Biochemist: This site mixes acidic and basic side chains with exposed aromatic rings and loop backbone, so a binder faces charged, oily and hydrogen-bonding groups close together. The target is a response regulatory domain-containing protein from Candidatus Amesbacteria, and the binder is a 67-residue helical minibinder.

Target: MSEIEKAVIVLIEDDAENARKIRDILHQGGHAIIEELCWVATAMNAVDTFEELGVNVVLLDRDIFGGNIVDAGFISRTREFAPGVRIIGTAADPIEEVDVDLTKKGIEKLNEVITILLDKKG

Starting binder: MSKEERLALLKELKKIIEEQLEENKGNRRKRREFEELIGIVDWLAENGGSDKDIEKFVKYIEFIFEQ

The predicted pose of the binder on its target:
């Protein structure tokens, strides 16, 4: 039983080991990933669907199949088309424009961060 | 892995992914995940990904199929 808004999570990650670690951590906190994307072109196109799907959290790597998704403009596009989405950085190095940046070293705090981000009203 | 072996593997993977896409065409989220994998197959076939790129991709496909 949760007293916070339910997380609707998209993972953007192309490394299977990292993706499994994230999934396992989220499961321990009672969360599930609704969609896993690993290619820049797909992730950029998916932004248009985030609002209708109720997505409120994106876990964002930087370098995935197809290149650097931050340089492709993923964050600014998400702010424009899905402003309710919170972005958590999960790359090897920090990503400046995200809402919270954990990097790969901080992923153990994922559930805590999600609770904090979704405990806010609108 | 030879070029011929790489292309044969990619063709086999694409067939498997296309079968999963057909089986899941009513599931909007799964459809996109499988379409993404097909796009990556085509990209690797065209651009000649390294053996490490192929191995990484195969492991990622296995992760997706676990879901």
């Amino acid at each position: 039983m949760s007293e916070i808004e339910k997380a609707v999570i998209v993972l953007i990650e192309d490394d299977a080991e990292n993706a499994r670690k994230i999934r396992d951590i989220l499961h321990q906190g009672g969360h599930a990933i609704i969609e896993e994307l690993c290619w820049v072109a797909t992730a950029m196109n998916a932004v248009d669907t985030f609002e209708e799907l109720g997505v409120n959290v994106v876990l964002l790597d930087r370098d995935i199949f197809g290149g650097n998704i931050v340089d492709a403009g993923f964050i600014s596009r998400t702010r424009e088309f899905a402003p309710g989405v919170r972005i958590i950085g999960t790359a090897a190095d920090p990503i400046e424009e995200v809402d919270v940046d954990l990097t790969k070293k901080g992923i153990e705090k994922l559930n805590e961060v999600i609770t904090i981000l979704l405990d806010k009203k609108g | 892995m030879s070029k011929e072996e790489r292309l044969a593997l990619l063709k086999e993977l694409k067939k498997i992914i296309e079968e999963q896409l057909e089986e899941n065409k009513g599931n909007r989220r799964k459809r996109r995940e499988f379409e993404e994998l097909i796009g990556i197959v085509d990209w690797l076939a065209e651009n000649g990904g390294s053996d490490k790129d192929i191995e990484k991709f195969v492991k990622y496909i296995e992760f997706i199929f676990e879901q």

Structural biologist: All the structures and binding effects we discuss are predicted by computation, and none is a laboratory measurement.

Biochemist: What does the binder substitution E66R, in helix 3, do?

Structural biologist: It is predicted to be very damaging. E66 forms salt bridges with target R20 and R23, whereas arginine puts a positive charge beside that R20. Attraction probably turns into repulsion. The starting binder remains our reference, the best design so far, on which each new one is built.

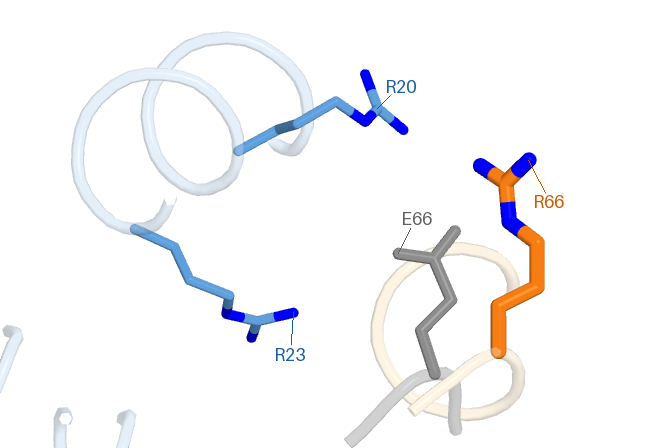
E66R beside target R20 and R23, with the old side chain gray, the new one orange and target residues blue. Throughout, dashed lines are the polar contacts of just the one model drawn; the text counts only contacts that most of the models share.

Biochemist: And F63Y, in the same helix?

Structural biologist: The modelled interaction gets much stronger, and this becomes the reference. Tyrosine keeps phenylalanine's packing against target A16, A19, R20 and E36, and adds a hydrogen bond to that glutamate. The hydroxyl likely suits this partly polar patch, although binder positions 63 and 66 lose contact with target R23. Binder R28 also gains contacts with target E35 and L53.

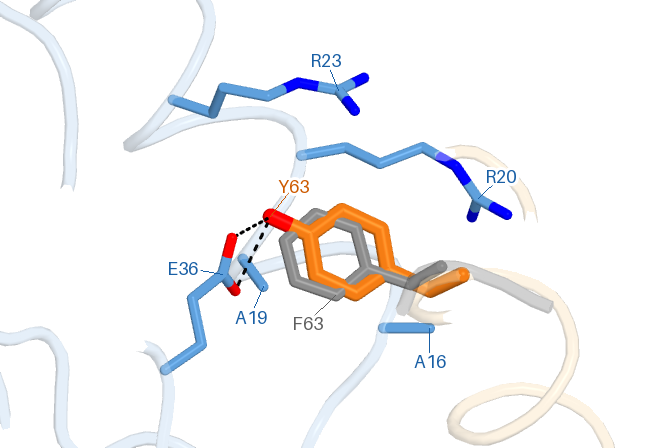
F63Y among target A16, A19, R20, R23 and E36.

Biochemist: What about R32W, W43Q, D53E and Y63W together?

Structural biologist: That design scores far below the reference and cannot be placed reliably on the target. It gives up R32's salt bridge to target E35 and the hydroxyl of Y63. Either could matter more than positions 43 and 53, which only graze the target in the reference.

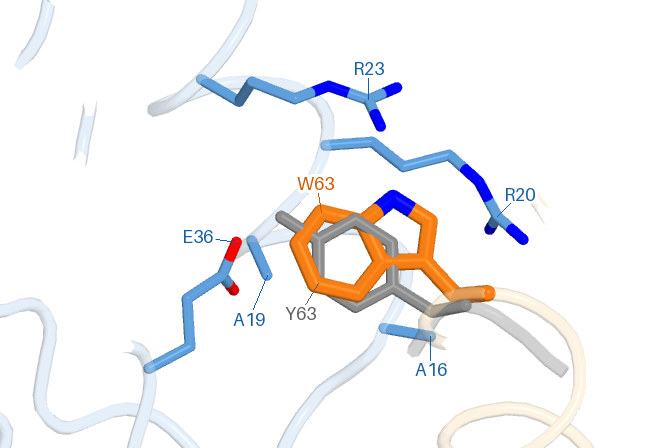
Y63W overlaid on the earlier pose, near target A16, A19, R20, R23 and E36.

Biochemist: How do R28I, R29Y, E33D and Y60S fare?

Structural biologist: They are predicted to diminish binding sharply, and the binder's position becomes uncertain. In the reference, binder R28, R29 and E33 engage the target stretch from I33 to E36, while Y60 lies against target D14 and C38. With all these altered, no single cause stands out.

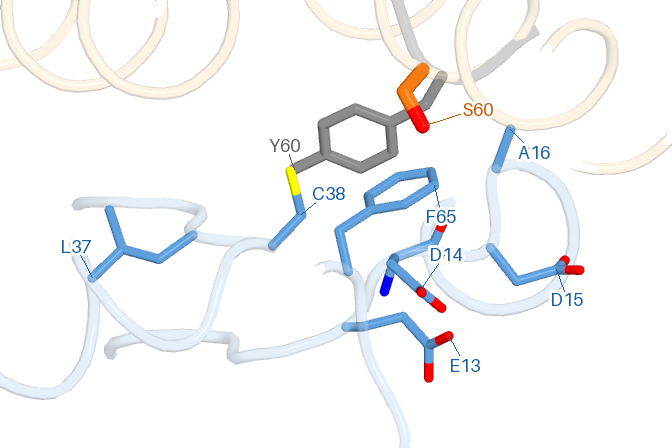
Y60S overlaid on the earlier pose, near target D14, A16 and C38.

Biochemist: And Y60N alone?

Structural biologist: The modelled interaction gets weaker. Asparagine hydrogen-bonds to the backbone of target D14 and A16, but the ring's packing against target D14 and C38 disappears, as do some contacts of binder R28 and R29. The new polar bonds apparently fail to make up the loss.

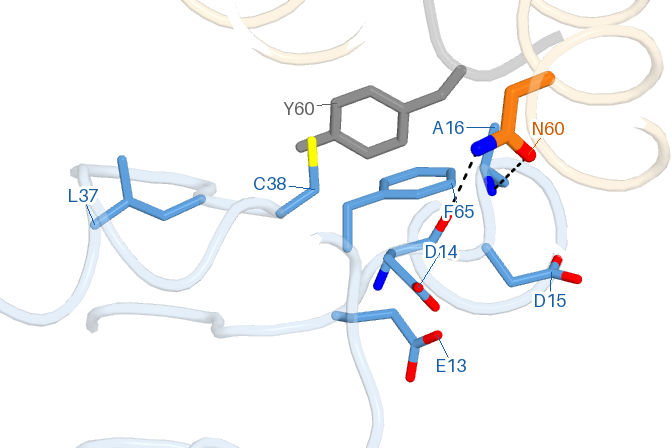
Y60N with target D14, A16 and C38.

Biochemist: What happens with R28H, E36Y, Y63V and Q67K?

Structural biologist: The set is predicted to be severely damaging, with no dependable bound arrangement. Binder E36 ordinarily hydrogen-bonds to the backbone of target C38 and W39. A carboxylate suits backbone NH groups, and bulky tyrosine probably cannot stand in for it, though losing the Y63 ring may also contribute.

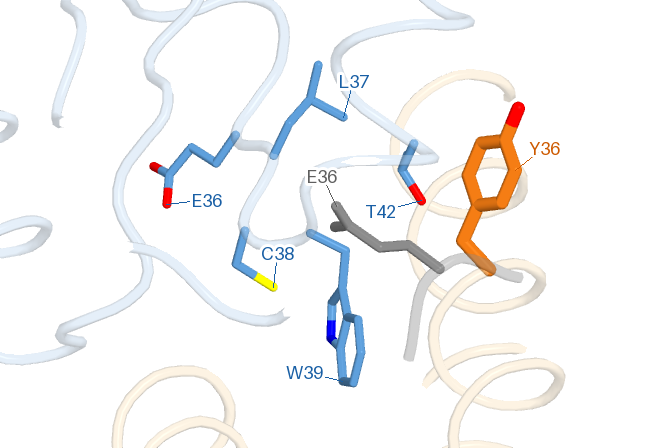
Binder E36Y near target L37, C38, W39 and T42.

Biochemist: How about Q20R, I40V, W43F and D53K?

Structural biologist: Together they are predicted to boost binding, and all carry forward. V40 keeps isoleucine's contacts with target W39 and F65. F43 settles against target G66 and K53 against target F65, where their predecessors made only glancing contact. Binder position 20 stays off the interface, and R28 lets go of target E35 and L53. A closer fit around the aromatic patch may explain the gain, but no substitution is isolated.

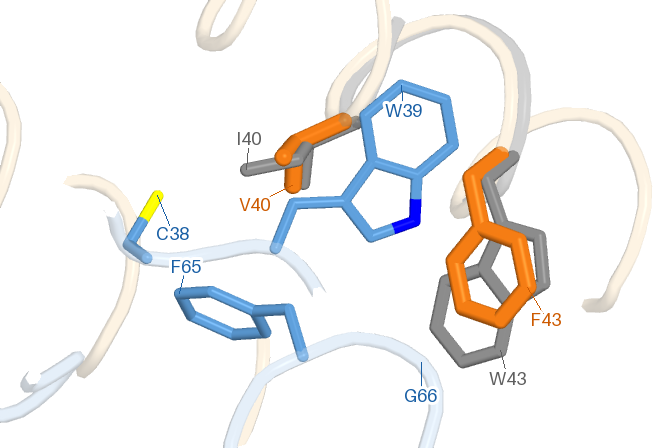
I40V and W43F beside target C38, W39, F65 and G66.

Biochemist: What of R29F, Y63Q and Q67W?

Structural biologist: This scores far below the new reference, and its geometry is unresolved. Beforehand, R29 touches target I34, Q67 touches target R23, and Y63 hydrogen-bonds to target E36 and the A19 backbone. Glutamine can form hydrogen bonds too, but lacks the ring's broad packing face, which is one possible cause.

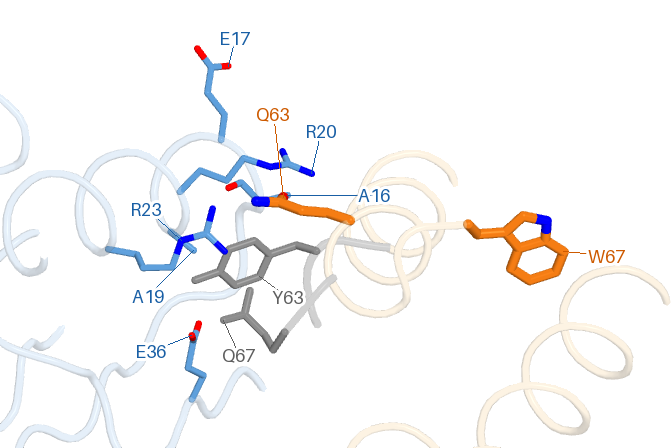
Y63Q and Q67W overlaid on the earlier pose, near target A19, R20, R23 and E36.

Biochemist: And K53R, Y60I and Y63F, all in helix 3?

Structural biologist: Predicted binding is greatly diminished, with no trustworthy placement. The design undoes the favorable F63Y substitution while changing the side chains that meet target F65, D14 and C38. The missing hydroxyl at 63 plausibly accounts for part of the drop.

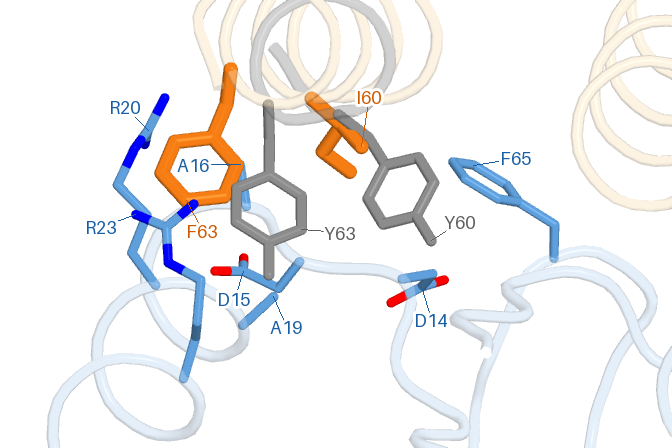
Y60I and Y63F overlaid on the earlier pose, near target D14, A16, R20 and F65.

Biochemist: What does I61V do?

Structural biologist: It is predicted to be tolerated, with essentially no change, so the reference stays. Neither side chain at this helix 3 position makes lasting contact with the target.

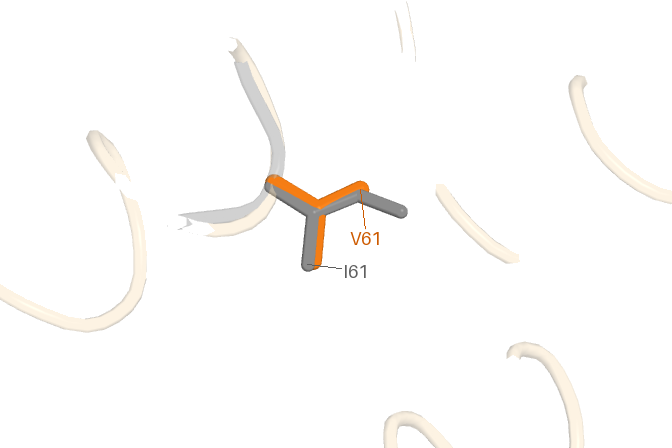
I61V, with no target residue close enough to draw.

Biochemist: What about E33N, Y63F and Q67M?

Structural biologist: The modelled interaction becomes much weaker. N33 keeps the hydrogen bond to the backbone of target E36 but loses glutamate's packing. F63 still covers target A16, A19 and R20, without tyrosine's hydrogen bonds. M67 leaves target R23, and binder E66 loses its salt bridge to target R20. Several of these losses may add up.

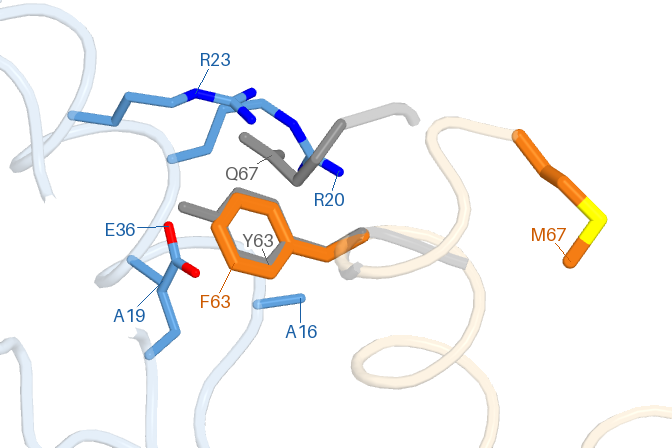
Y63F and Q67M with target A16, A19, R20, R23 and E36.

Biochemist: And E33G, F57H, Y60F and Y63E?

Structural biologist: They score far below the reference, and no convincing complex emerges. Glycine removes the side chain lying against target E35 and E36, histidine offers target F65 a more polar partner, and E63 would bring negative charge toward target E36. Any of these could hurt, and the effect of Y60F cannot be separated.

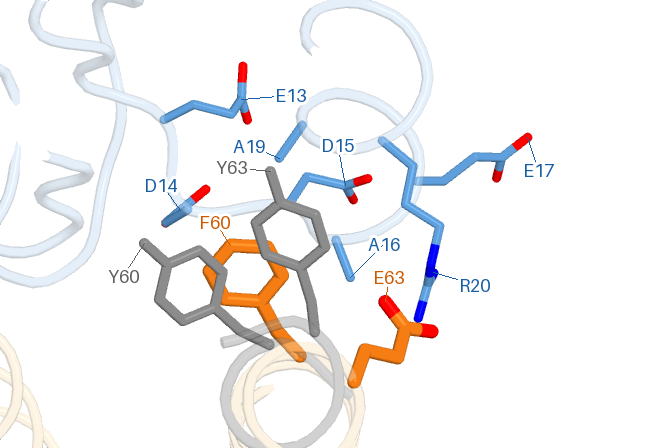
Y60F and Y63E overlaid on the earlier pose, near target D14, A16, A19 and R20.

Biochemist: How does E62D fare?

Structural biologist: It scores level with the reference and is not kept. This helix 3 residue retains its charge and has no regular target partner at either length.

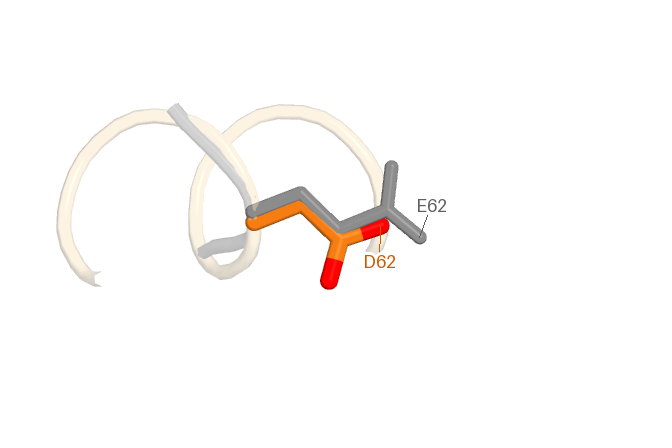
E62D, with no target residue near enough to show.

Biochemist: What happens with I17T, E33D and I61V?

Structural biologist: The combination is predicted to be advantageous and becomes the reference, though the contacts do not clearly explain why. Positions 17 and 61 stay off the interface. D33 loses the hydrogen bond to the backbone of target E36 and sits near the like charge of target E35, while binder R32 loses target T42, A46 and T49. There may be compensation elsewhere: binder R29 gains a salt bridge to target E36 and a hydrogen bond to the target's I33 backbone, and binder E36 gains a hydrogen bond to target T42.

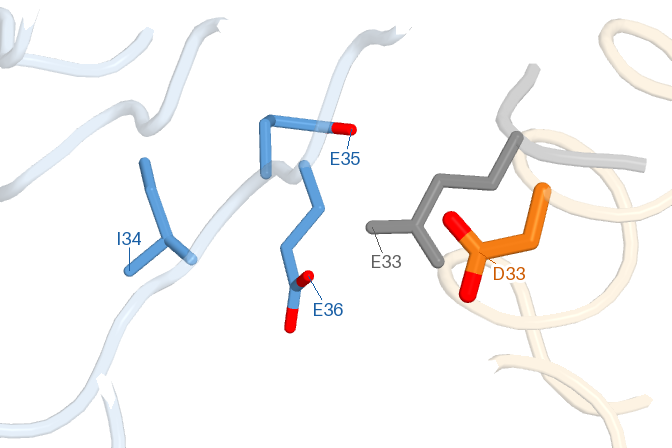
E33D beside target I34, E35 and E36.

Biochemist: And R29E, R32Y, V40T and E66N?

Structural biologist: These are predicted to diminish binding greatly, leaving the binder without a reliable position. R29, R32 and E66 pair with target E36, E35 and R20 respectively, and none of their replacements has the complementary charge. Threonine would also put a hydroxyl against target W39 and F65.

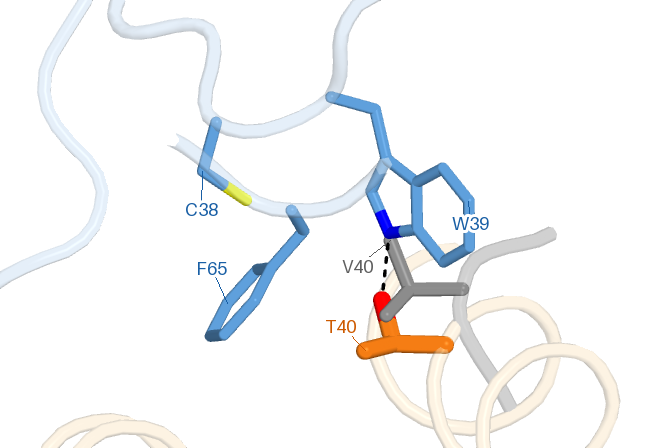
V40T near target C38, W39 and F65.

Biochemist: What about R28M, R32V and E66Y?

Structural biologist: The modelled interaction gets far weaker. In the current reference, R28 and R32 form salt bridges with target E35, as E66 does with target R20. None of the new side chains holds a target contact, suggesting that these charge pairs matter as a group.

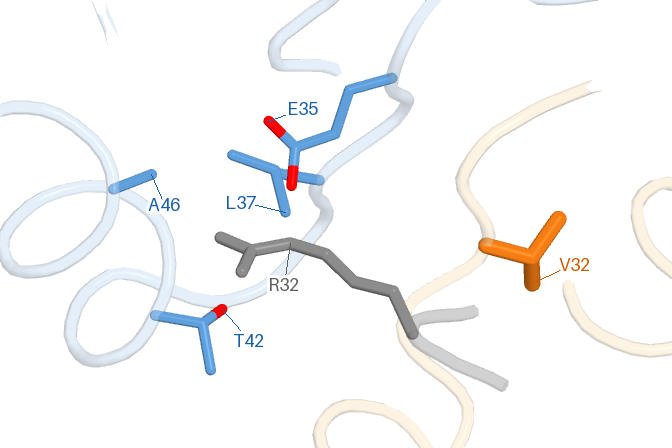
R32V near target E35, L37, T42 and A46.

Biochemist: How do R28N, E36A, K53R and F57S do?

Structural biologist: They are predicted to be highly damaging, and the bound geometry is uncertain. Alanine has no carboxylate to offer the backbone of target C38 and W39, and serine has no ring to set against target F65. Both are plausible causes, alongside the changes at 28 and 53.

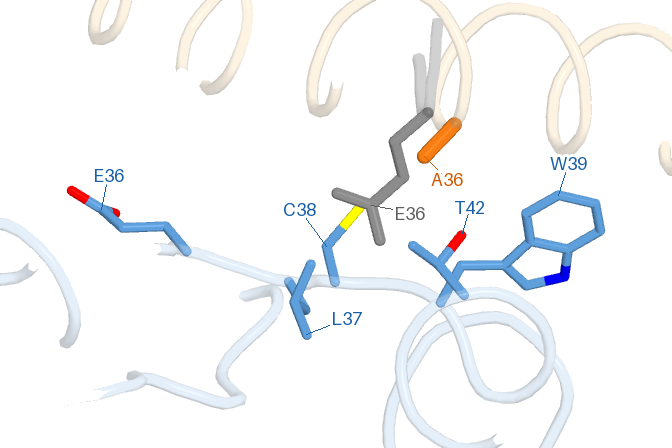
Binder E36A overlaid on the earlier pose, near target L37, C38, W39 and T42.

Biochemist: And E62D on the current reference?

Structural biologist: Again it is predicted to be tolerated without real change, and it is not adopted. Neither acid engages the target consistently.

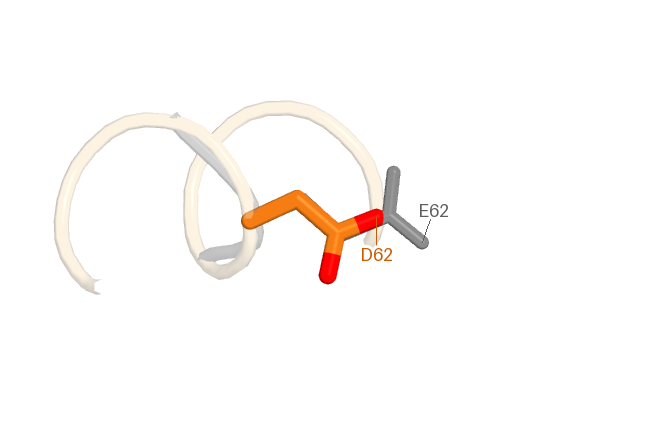
E62D, with no target residue within drawing distance.

Biochemist: What of R32F, D33A, G39I and F43T, along helix 2?

Structural biologist: That design scores far below the reference. F32 touches target E35 but cannot form arginine's salt bridge, and T43 keeps target W39 while losing G66. A33 has no lasting partner, I39 only brushes target T42, and binder R29 ends up near the positive target R23. Poorer charge pairing and reduced packing may both contribute.

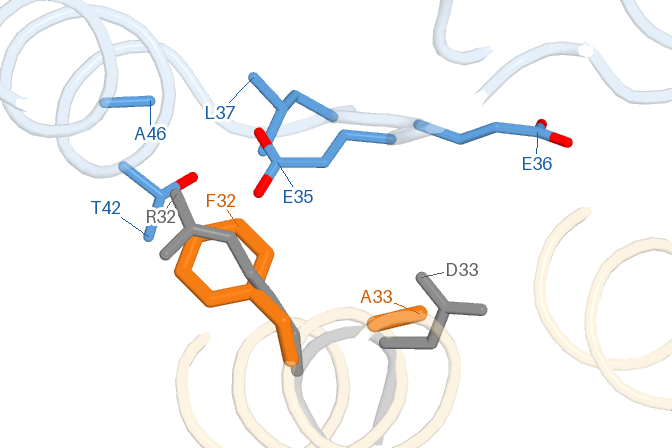
R32F and D33A near target E35, E36, T42 and A46.

Biochemist: Which design is best overall?

Structural biologist: The one carrying I17T, Q20R, E33D, I40V, W43F, D53K, I61V and F63Y, whose predicted binding is far stronger than the starting binder's.

Final binder: MSKEERLALLKELKKITEERLEENKGNRRKRRDFEELIGVVDFLAENGGSDKKIEKFVKYVEYIFEQ

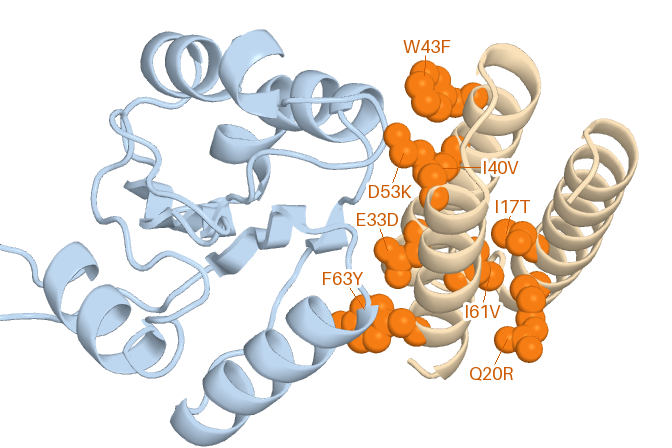
The final complex, with the target pale blue, the binder pale orange and side chains that differ from the start as orange spheres.

Biochemist: So what does this target want from a binder?

Structural biologist: The clearest predictions come from single substitutions in helix 3. They favor tyrosine at 63, packing against target A16, A19 and R20 while hydrogen-bonding to target E36. They also favor glutamate over arginine at 66, facing target R20, and tyrosine over asparagine at 60, against target D14 and C38.

Less directly, the combined substitutions favor arginines at 28, 29 and 32 facing target E35 and E36, and a binder glutamate at 36 for the backbone of target C38 and W39. Around target W39, F65 and G66, they favor the hydrocarbon surfaces of binder V40, F43, F57 and the K53 chain. Conservative changes at 61 and 62 appear neutral. The predictions argue against placing positive charge beside the target's arginines, stripping away salt bridges, or trading interface rings for small polar side chains.